# How a Nanobody Meets Rhamnulose-1-phosphate Aldolase

The target is rhamnulose-1-phosphate aldolase from *Actinobaculum suis*; the chain shown may be one domain of it. The binder is a nanobody, a single antibody domain that usually reaches its target through three loops: CDR1, CDR2 and CDR3.

Target sequence: MGAAGARLDHLAAVEAGAGNISVACKKQPEGVEEIFPVVGELELPVAVPELAGWTVFVTGSGCRLREIKDRPKEIVSVVIPDATGRRAVWRRAPQATFTKPTSEFNSHLGVHADQVARRKVEHHVLVHGQPPYLTLLSHLPELSNDKAYNEAIFRWEAETIIQVPTGVKFLPFMIPGGEELGQANIAGLREHTMTIWAKHGLMVRSDISPMDAVDKVEYLEAGATYYYRHRLLGENAGGGLTKEELRGVVTAFNIDTTLV

Starting nanobody sequence: QVQLQESGGGLVQPGGSLRLSCAASGFKLYSVIMRWYRQAPGEEREFVAFIKGFRRRINYADSVKGRFTISRDNGKNTLYLQMNSLKPEDTAVYFCVATGETKPPSWGQGTQVTVSS

In silico complex, binder last:
Amino acid sequence: MGAAGARLDHLAAVEAGAGNISVACKKQPEGVEEIFPVVGELELPVAVPELAGWTVFVTGSGCRLREIKDRPKEIVSVVIPDATGRRAVWRRAPQATFTKPTSEFNSHLGVHADQVARRKVEHHVLVHGQPPYLTLLSHLPELSNDKAYNEAIFRWEAETIIQVPTGVKFLPFMIPGGEELGQANIAGLREHTMTIWAKHGLMVRSDISPMDAVDKVEYLEAGATYYYRHRLLGENAGGGLTKEELRGVVTAFNIDTTLV
Amino acid sequence: QVQLQESGGGLVQPGGSLRLSCAASGFKLYSVIMRWYRQAPGEEREFVAFIKGFRRRINYADSVKGRFTISRDNGKNTLYLQMNSLKPEDTAVYFCVATGETKPPSWGQGTQVTVSS
Repeated sequence: MGAAGARLDHLAAVEAGAGNISVACKKQPEGVEEIFPVVGELELPVAVPELAGWTVFVTGSGCRLREIKDRPKEIVSVVIPDATGRRAVWRRAPQATFTKPTSEFNSHLGVHADQVARRKVEHHVLVHGQPPYLTLLSHLPELSNDKAYNEAIFRWEAETIIQVPTGVKFLPFMIPGGEELGQANIAGLREHTMTIWAKHGLMVRSDISPMDAVDKVEYLEAGATYYYRHRLLGENAGGGLTKEELRGVVTAFNIDTTLV
Repeated sequence: QVQLQESGGGLVQPGGSLRLSCAASGFKLYSVIMRWYRQAPGEEREFVAFIKGFRRRINYADSVKGRFTISRDNGKNTLYLQMNSLKPEDTAVYFCVATGETKPPSWGQGTQVTVSS
């Protein structure tokens, strides 16, 4: 979590403690009880019986992700849902600086529950961030759909289609922390590894690590950055990967994709 | 149609070596996360190692670090697990697993490794 949080902050991908990370582990990692000795109870924002007995690491509301590496006990807590999935054991370090998990916890839990049930993974990671260029492009009416948004951002870095072959799912603006966003996000992440939350940010998933999830964000933010900067050069600047060049990459790496 | 076929298992003495192979069809190994898992009788499946992407990011479970090596041959579309200094506790069925972005992991049928004197 810490290295990924630092990378997101370096990218200016988090603002005012809005970014958050969670990790769902089927098997509890060693040392959880020693690191998080303060035991309480938590009412969950959504019912997740699929996560019963799982160990969920999650960042606290208002916490700064870049500080996880150096001060994990101040930023992260552990949530262990019970059999109903409506309540959980909540473990914190004495140093915790927050009073509740992230305000996006409903979206994290919903996606973890759906993914572990559907894909039978035993380790699952979610990252919510607000990368400035990907977010900026989500304000543009002409890019407010899957096709246009993906075409805009996949032309500027040759490795992006290799790393994120499903493209992103564009979600129209919905109230942060709300049930509508939560449900749309669950559905969007079934067919994609990243959803764009219009005028807000994104969520990305990984079966491996927060760093792997952030790698995907970096590729796509680079593409969005180049798209933006290219527009500043003027209409006659030209450039970007052509469809033929993208197909060449797809063929060379035998990528399973519908983007080209 | 993704298919994974493990081979190379068998009976070996403690301290011995085996190399497991996993032939893949229907996809390219370097486009997904490839993993080895193992399952001893009466136990849950246990992570062993993974290799990811064309950058070859590799990780091992602590119990096998320094003894096992994961690798792949992109030309043959085959994943390998070189197992050295084998111990009786390494006895298990070993599974090759492909993890895509949007689908359930694809599992092979497994190959038995038995470490016994």

Residues are numbered sequentially along each chain, not by an antibody scheme.

The site on the target mixes charges closely. Helices supply the basic R118, R119, R190 and K216 and the acidic E191, D212 and D215. Loops add K120, E122 and D207, and greasy patches form around V121, I162, I208, F253 and I255. Structures and effects alike are computed, not measured: each effect comes from comparing how a structure prediction model rates the interface with and without a change. Each variant is built on the incumbent, the best design so far.

## CDR1, CDR2 and CDR3

Q: The starting design is the incumbent, and the model places it on the target without confidence. In CDR3, G100A adds a methyl group and T102D swaps a small polar side chain for an acid. What does the pair do?

A: The pair is predicted to destabilize the complex, so the incumbent stays. Neither the old nor the new residues have a reliable position against the target, so contacts cannot explain the result or divide the blame.

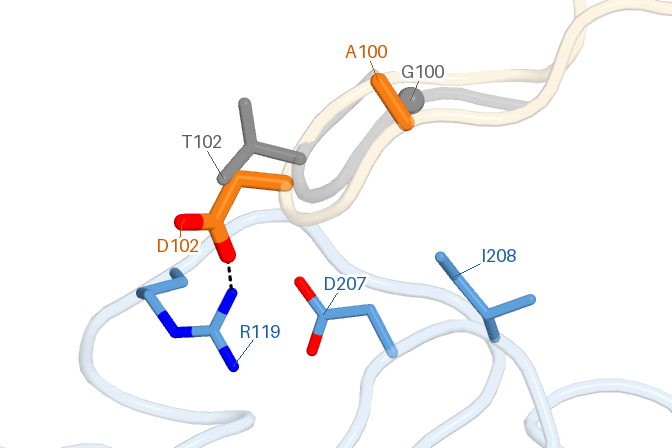
Close-up of G100A and T102D, with the old binder laid onto the new pose, old side chains gray, new ones orange, and target residues R119, D207 and I208 blue. Dashes in these pictures mark polar contacts in a single prediction; the discussion ignores those that don't recur across predictions.

Q: R35 sits in CDR1. What happens when R35Y trades its positive charge for an aromatic ring?

A: This variant, too, is predicted to destabilize the complex, and R35 is kept. With no dependable pose before or after, the cause stays open; the loss of a positive charge is one possibility.

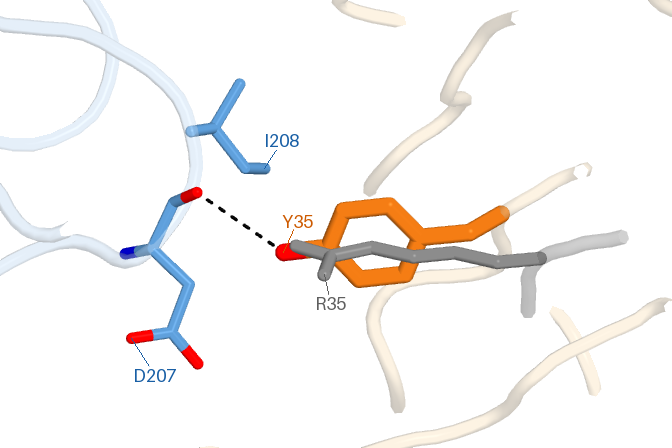
Close-up of R35Y, with target residues D207 and I208.

Q: K103E reverses a charge in CDR3. How does the complex respond?

A: It hardly responds: the change is predicted neither to stabilize nor to destabilize the complex, and K103 remains. No contact can be trusted for either residue, so this says only that the model is indifferent to the reversal here.

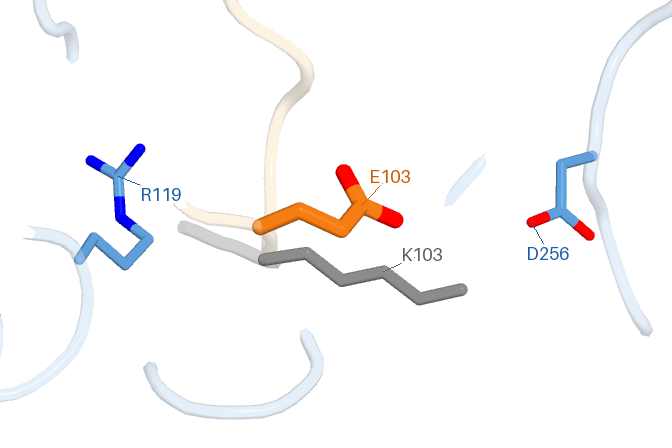
Close-up of K103E, with target residues R119 and D256.

Q: The next variant joins F54R in CDR2, an aromatic ring replaced by a positive charge, to E101D in CDR3, an acid shortened by one carbon. What is the effect?

A: Together they are predicted to destabilize the complex, and neither is carried forward. The pose is still uncertain on both sides of the comparison, so the contacts cannot say which change matters more.

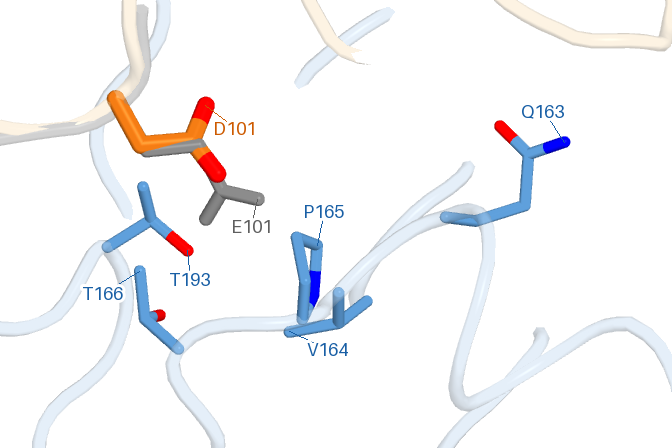
Close-up of E101D, with target residues Q163, V164, P165, T166 and T193.

Q: E101V and K103W strip two charges from CDR3, leaving an aliphatic and an aromatic side chain. Does the greasier loop suit the target?

A: The model expects not: the pair is predicted to destabilize the complex, and the incumbent stands. Without a settled pose the contacts give no reason, although K103 has already tolerated a different replacement.

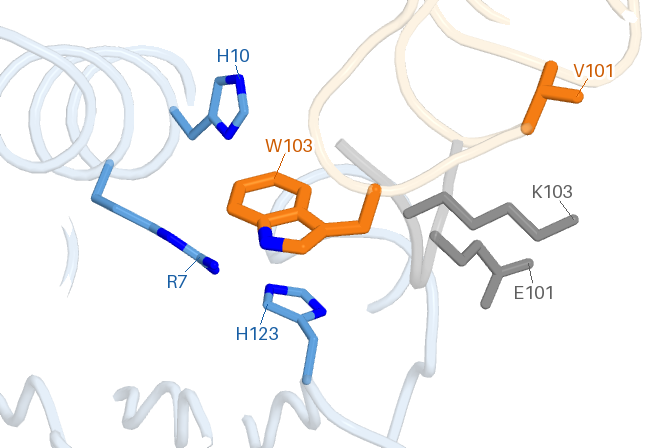
Close-up of E101V and K103W, with the old binder laid onto the new pose and target residues R7, H10 and H123.

## CDR3 beside R119, K120 and V121

Q: Y30S shrinks an aromatic residue in CDR1, and P105L replaces a rigid proline in CDR3 with a flexible, greasy leucine. What do they do together?

A: They are predicted to stabilize the complex, and both enter the incumbent. The pose now becomes readable. L105 lies against the target's K120 and V121, and its backbone hydrogen-bonds with that of R119; S30 only grazes F253 and N254. Leucine's greasy surface probably suits V121, but the two changes are not tested apart.

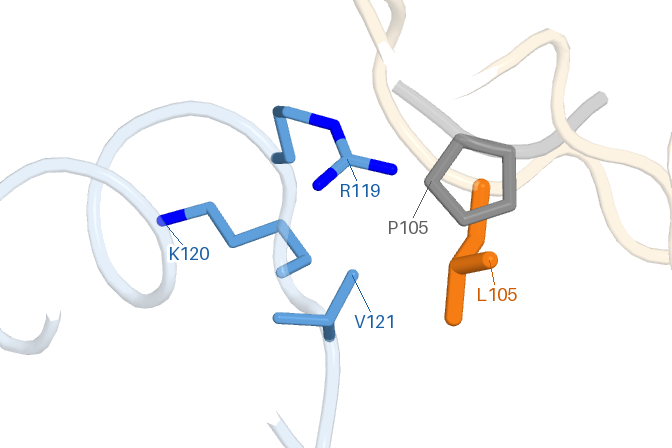
Close-up of P105L, with target residues R119, K120 and V121.

Q: In the new incumbent, CDR2's R57 forms salt bridges with the target's D212 and D215. CDR3's E101 pairs with K216, rests on T193 and makes backbone hydrogen bonds to R119 and R205, though it also sits near the like-charged D212. What follows from R57K with E101G?

A: The variant is predicted to destabilize the complex strongly, and both original residues stay. The confident pose disappears. Lysine keeps the positive charge at 57, whereas glycine removes the negative one at 101, so the lost partner for K216 is a likely contributor, though the pair cannot prove it.

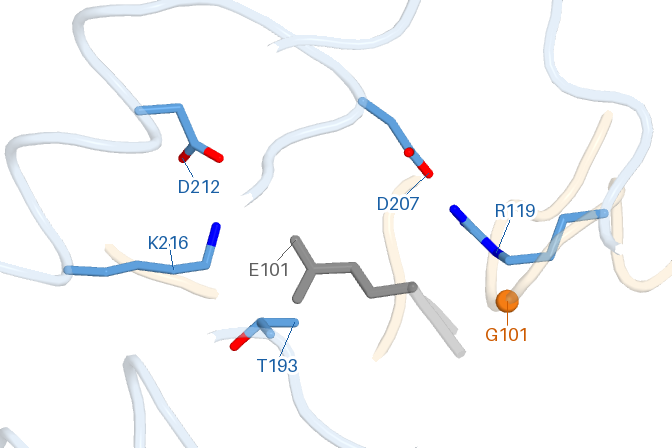
Close-up of E101G, with the variant laid onto the earlier design's pose and target residues R119, T193, D207, D212 and K216.

Q: R55 in CDR2 forms a salt bridge with the target's E159, and P104 in CDR3 rests on R119. What do R55N and P104E do?

A: On balance, nothing: the pair is predicted to leave stability about the same, and the incumbent is unchanged. N55 has no lasting contact, and the neighboring F54 loses its packing on I162. E104 still covers R119 and also reaches K120. An acid beside two basic residues may offset what is lost in CDR2.

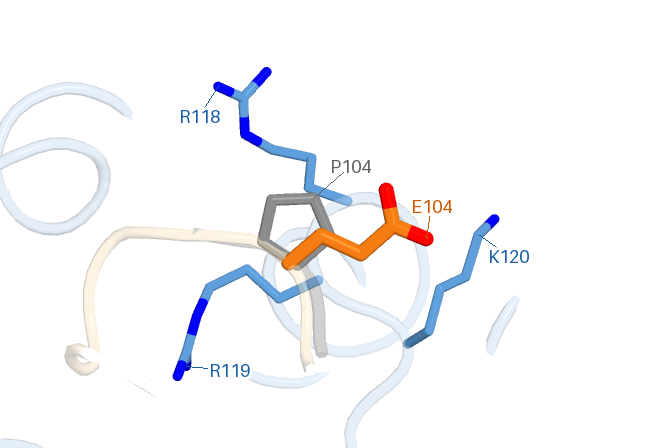
Close-up of P104E, with target residues R118, R119 and K120.

Q: If a glutamate at 104 can face R119 and K120, can the shorter acid in P104D, now tested alone?

A: The model says no: P104D is predicted to destabilize the complex by a wide margin, and P104 is retained. The packing on R119 goes along with the confident pose. Charge alone cannot be the reason, since glutamate carries the same one, and the contacts do not settle what is.

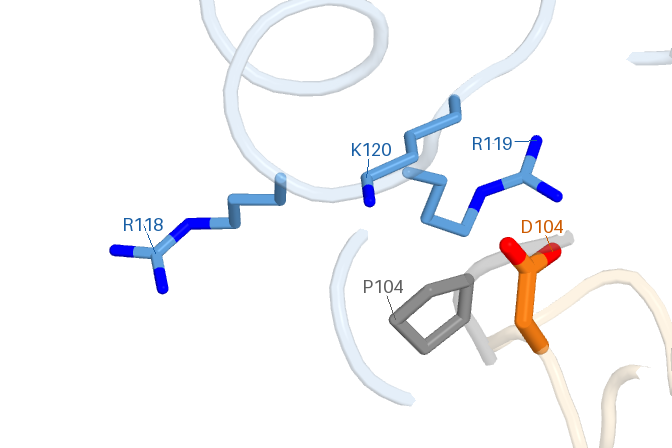
Close-up of P104D, with target residues R118, R119 and K120.

Q: What if the same position turns basic, with P104R as the only change?

A: This is also predicted to destabilize the complex greatly, and proline stays again. No confident pose survives. Here a simple reason is available: arginine probably meets repulsion from the target's R118, R119 and K120.

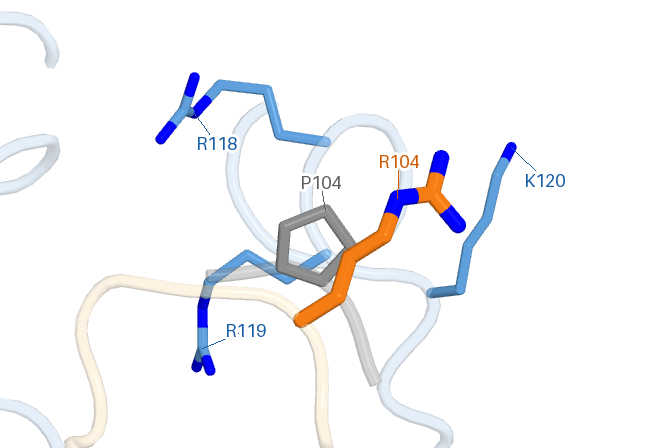
Close-up of P104R, with target residues R118, R119 and K120.

## CDR1 beside the 253–256 stretch

Q: V32 in CDR1 has no lasting contact with the target. What does V32Y, a larger aromatic residue, bring?

A: It is predicted to stabilize the complex, and Y32 joins the incumbent. Y32 touches the target no more than V32 did. Instead, its neighbors gain: the side chains of K28 and S31 hydrogen-bond to the backbones of I255 and D256. The benefit therefore looks indirect, perhaps through a better-held loop.

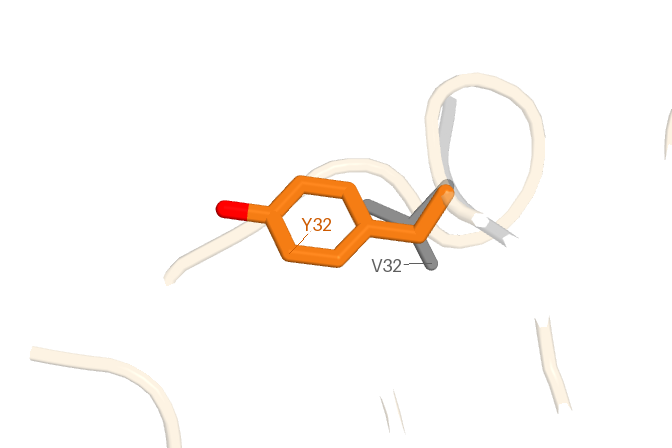
Close-up of V32Y, where no target residue is close enough to be drawn.

Q: K28 now packs along N254, I255 and D256 besides its hydrogen bond, while R35 lightly touches D207 and I208. What do K28D and R35S do?

A: They are predicted to destabilize the complex severely, so K28 and R35 remain. The confident pose is lost. An acid at 28 would probably be repelled by D256, and serine gives up the positive charge near D207, but the two effects cannot be separated.

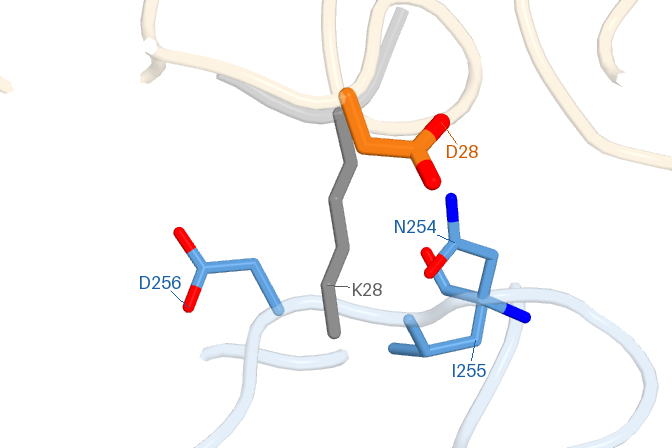
Close-up of K28D, with the variant laid onto the earlier design's pose and target residues N254, I255 and D256.

Q: S31T adds a methyl group in CDR1, and T99D puts an acid in CDR3, where T99 only brushes R119, V121 and D207. What is the result?

A: The pair is predicted to stabilize the complex by a large margin, and both changes are carried forward. D99 forms a salt bridge with R119, even though it also packs close to the like-charged D207. T31 packs on I255 in place of S31's hydrogen bond to D256, and the hydrogen bonds of K28 and S30 to the target backbone disappear. The new salt bridge plausibly outweighs these losses, but the pair leaves the credit shared.

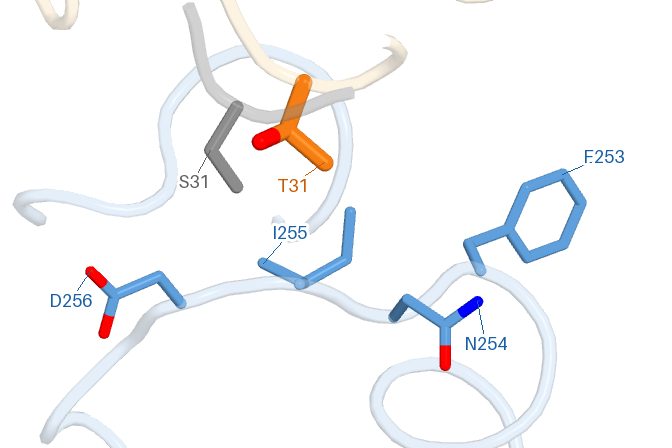
Close-up of S31T, with target residues F253, N254, I255 and D256.

## CDR2 beside I162 and F253

Q: F54 packs on the target's I162 and F253, while R56 has no lasting contact. What do F54Y and R56K do?

A: The pair is predicted to neither stabilize nor destabilize the complex appreciably, so the incumbent keeps F54 and R56. Y54 holds on to F253 but leaves I162, K56 stays idle, and R57 gains packing on D215. Tyrosine keeps the aromatic ring, which may be why so little is lost.

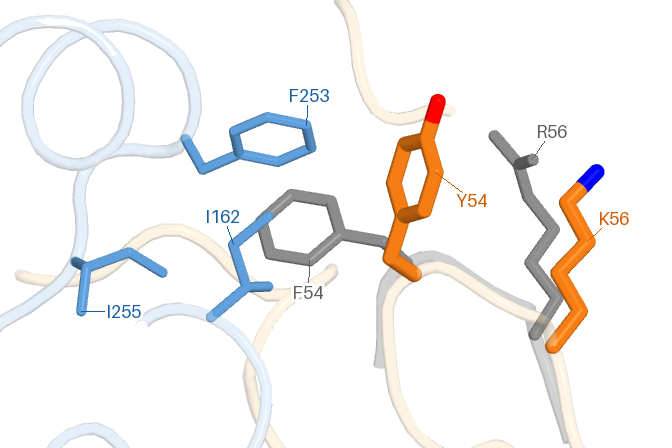
Close-up of F54Y and R56K, with target residues I162, F253 and I255.

The overall best design is therefore the incumbent carrying Y30S, S31T, V32Y, T99D and P105L. It is predicted to be far more stable in complex than the start, with a confident pose.

Final nanobody sequence: QVQLQESGGGLVQPGGSLRLSCAASGFKLSTYIMRWYRQAPGEEREFVAFIKGFRRRINYADSVKGRFTISRDNGKNTLYLQMNSLKPEDTAVYFCVADGETKPLSWGQGTQVTVSS

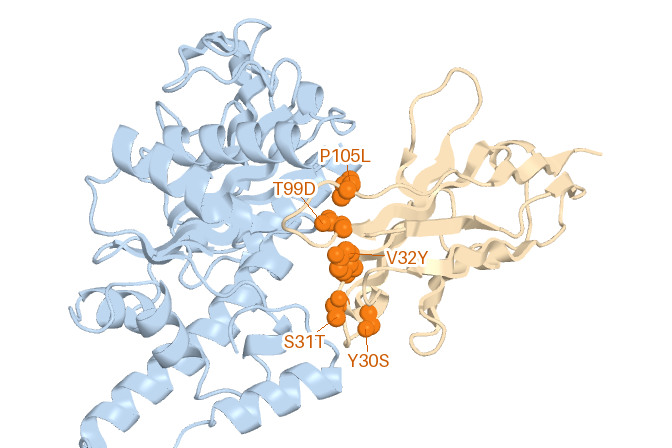
The whole final complex, target pale blue and binder pale orange, with the side chains that differ from the start as orange spheres.

## What this target wants from a binder

The predictions favor a binder that matches the site charge for charge. In CDR3, they favor an acid at 99 facing R119, though T99D was tested only with S31T. E101 pairs with K216, and every variant that replaces it fares worse, always with a second change present. Position 104 favors proline: aspartate and arginine each do great harm alone, while glutamate is tolerated alongside R55N. A greasy residue at 105 suits K120 and V121, with credit shared with Y30S.

In CDR2, positive charges suit the acidic side: R57 meets D212 and D215, K52 meets D212, and R55 meets E159, though R55 seems dispensable when P104E is present. Position 54 favors an aromatic ring over I162 and F253. F50, with I33 from CDR1, covers I208.

In CDR1, tyrosine at 32 helps on its own without touching the target. K28 packs on N254, T31 on I255, and R35 hydrogen-bonds to the backbone of D207; replacing R35 with tyrosine alone is unfavorable. From the framework, R45 reaches E122.

What to avoid, on these predictions, is a basic residue at 104 near R118, R119 and K120, and the loss of charge at 101. An acid at 28, near D256, is also a poor bet, though it was tried only together with R35S.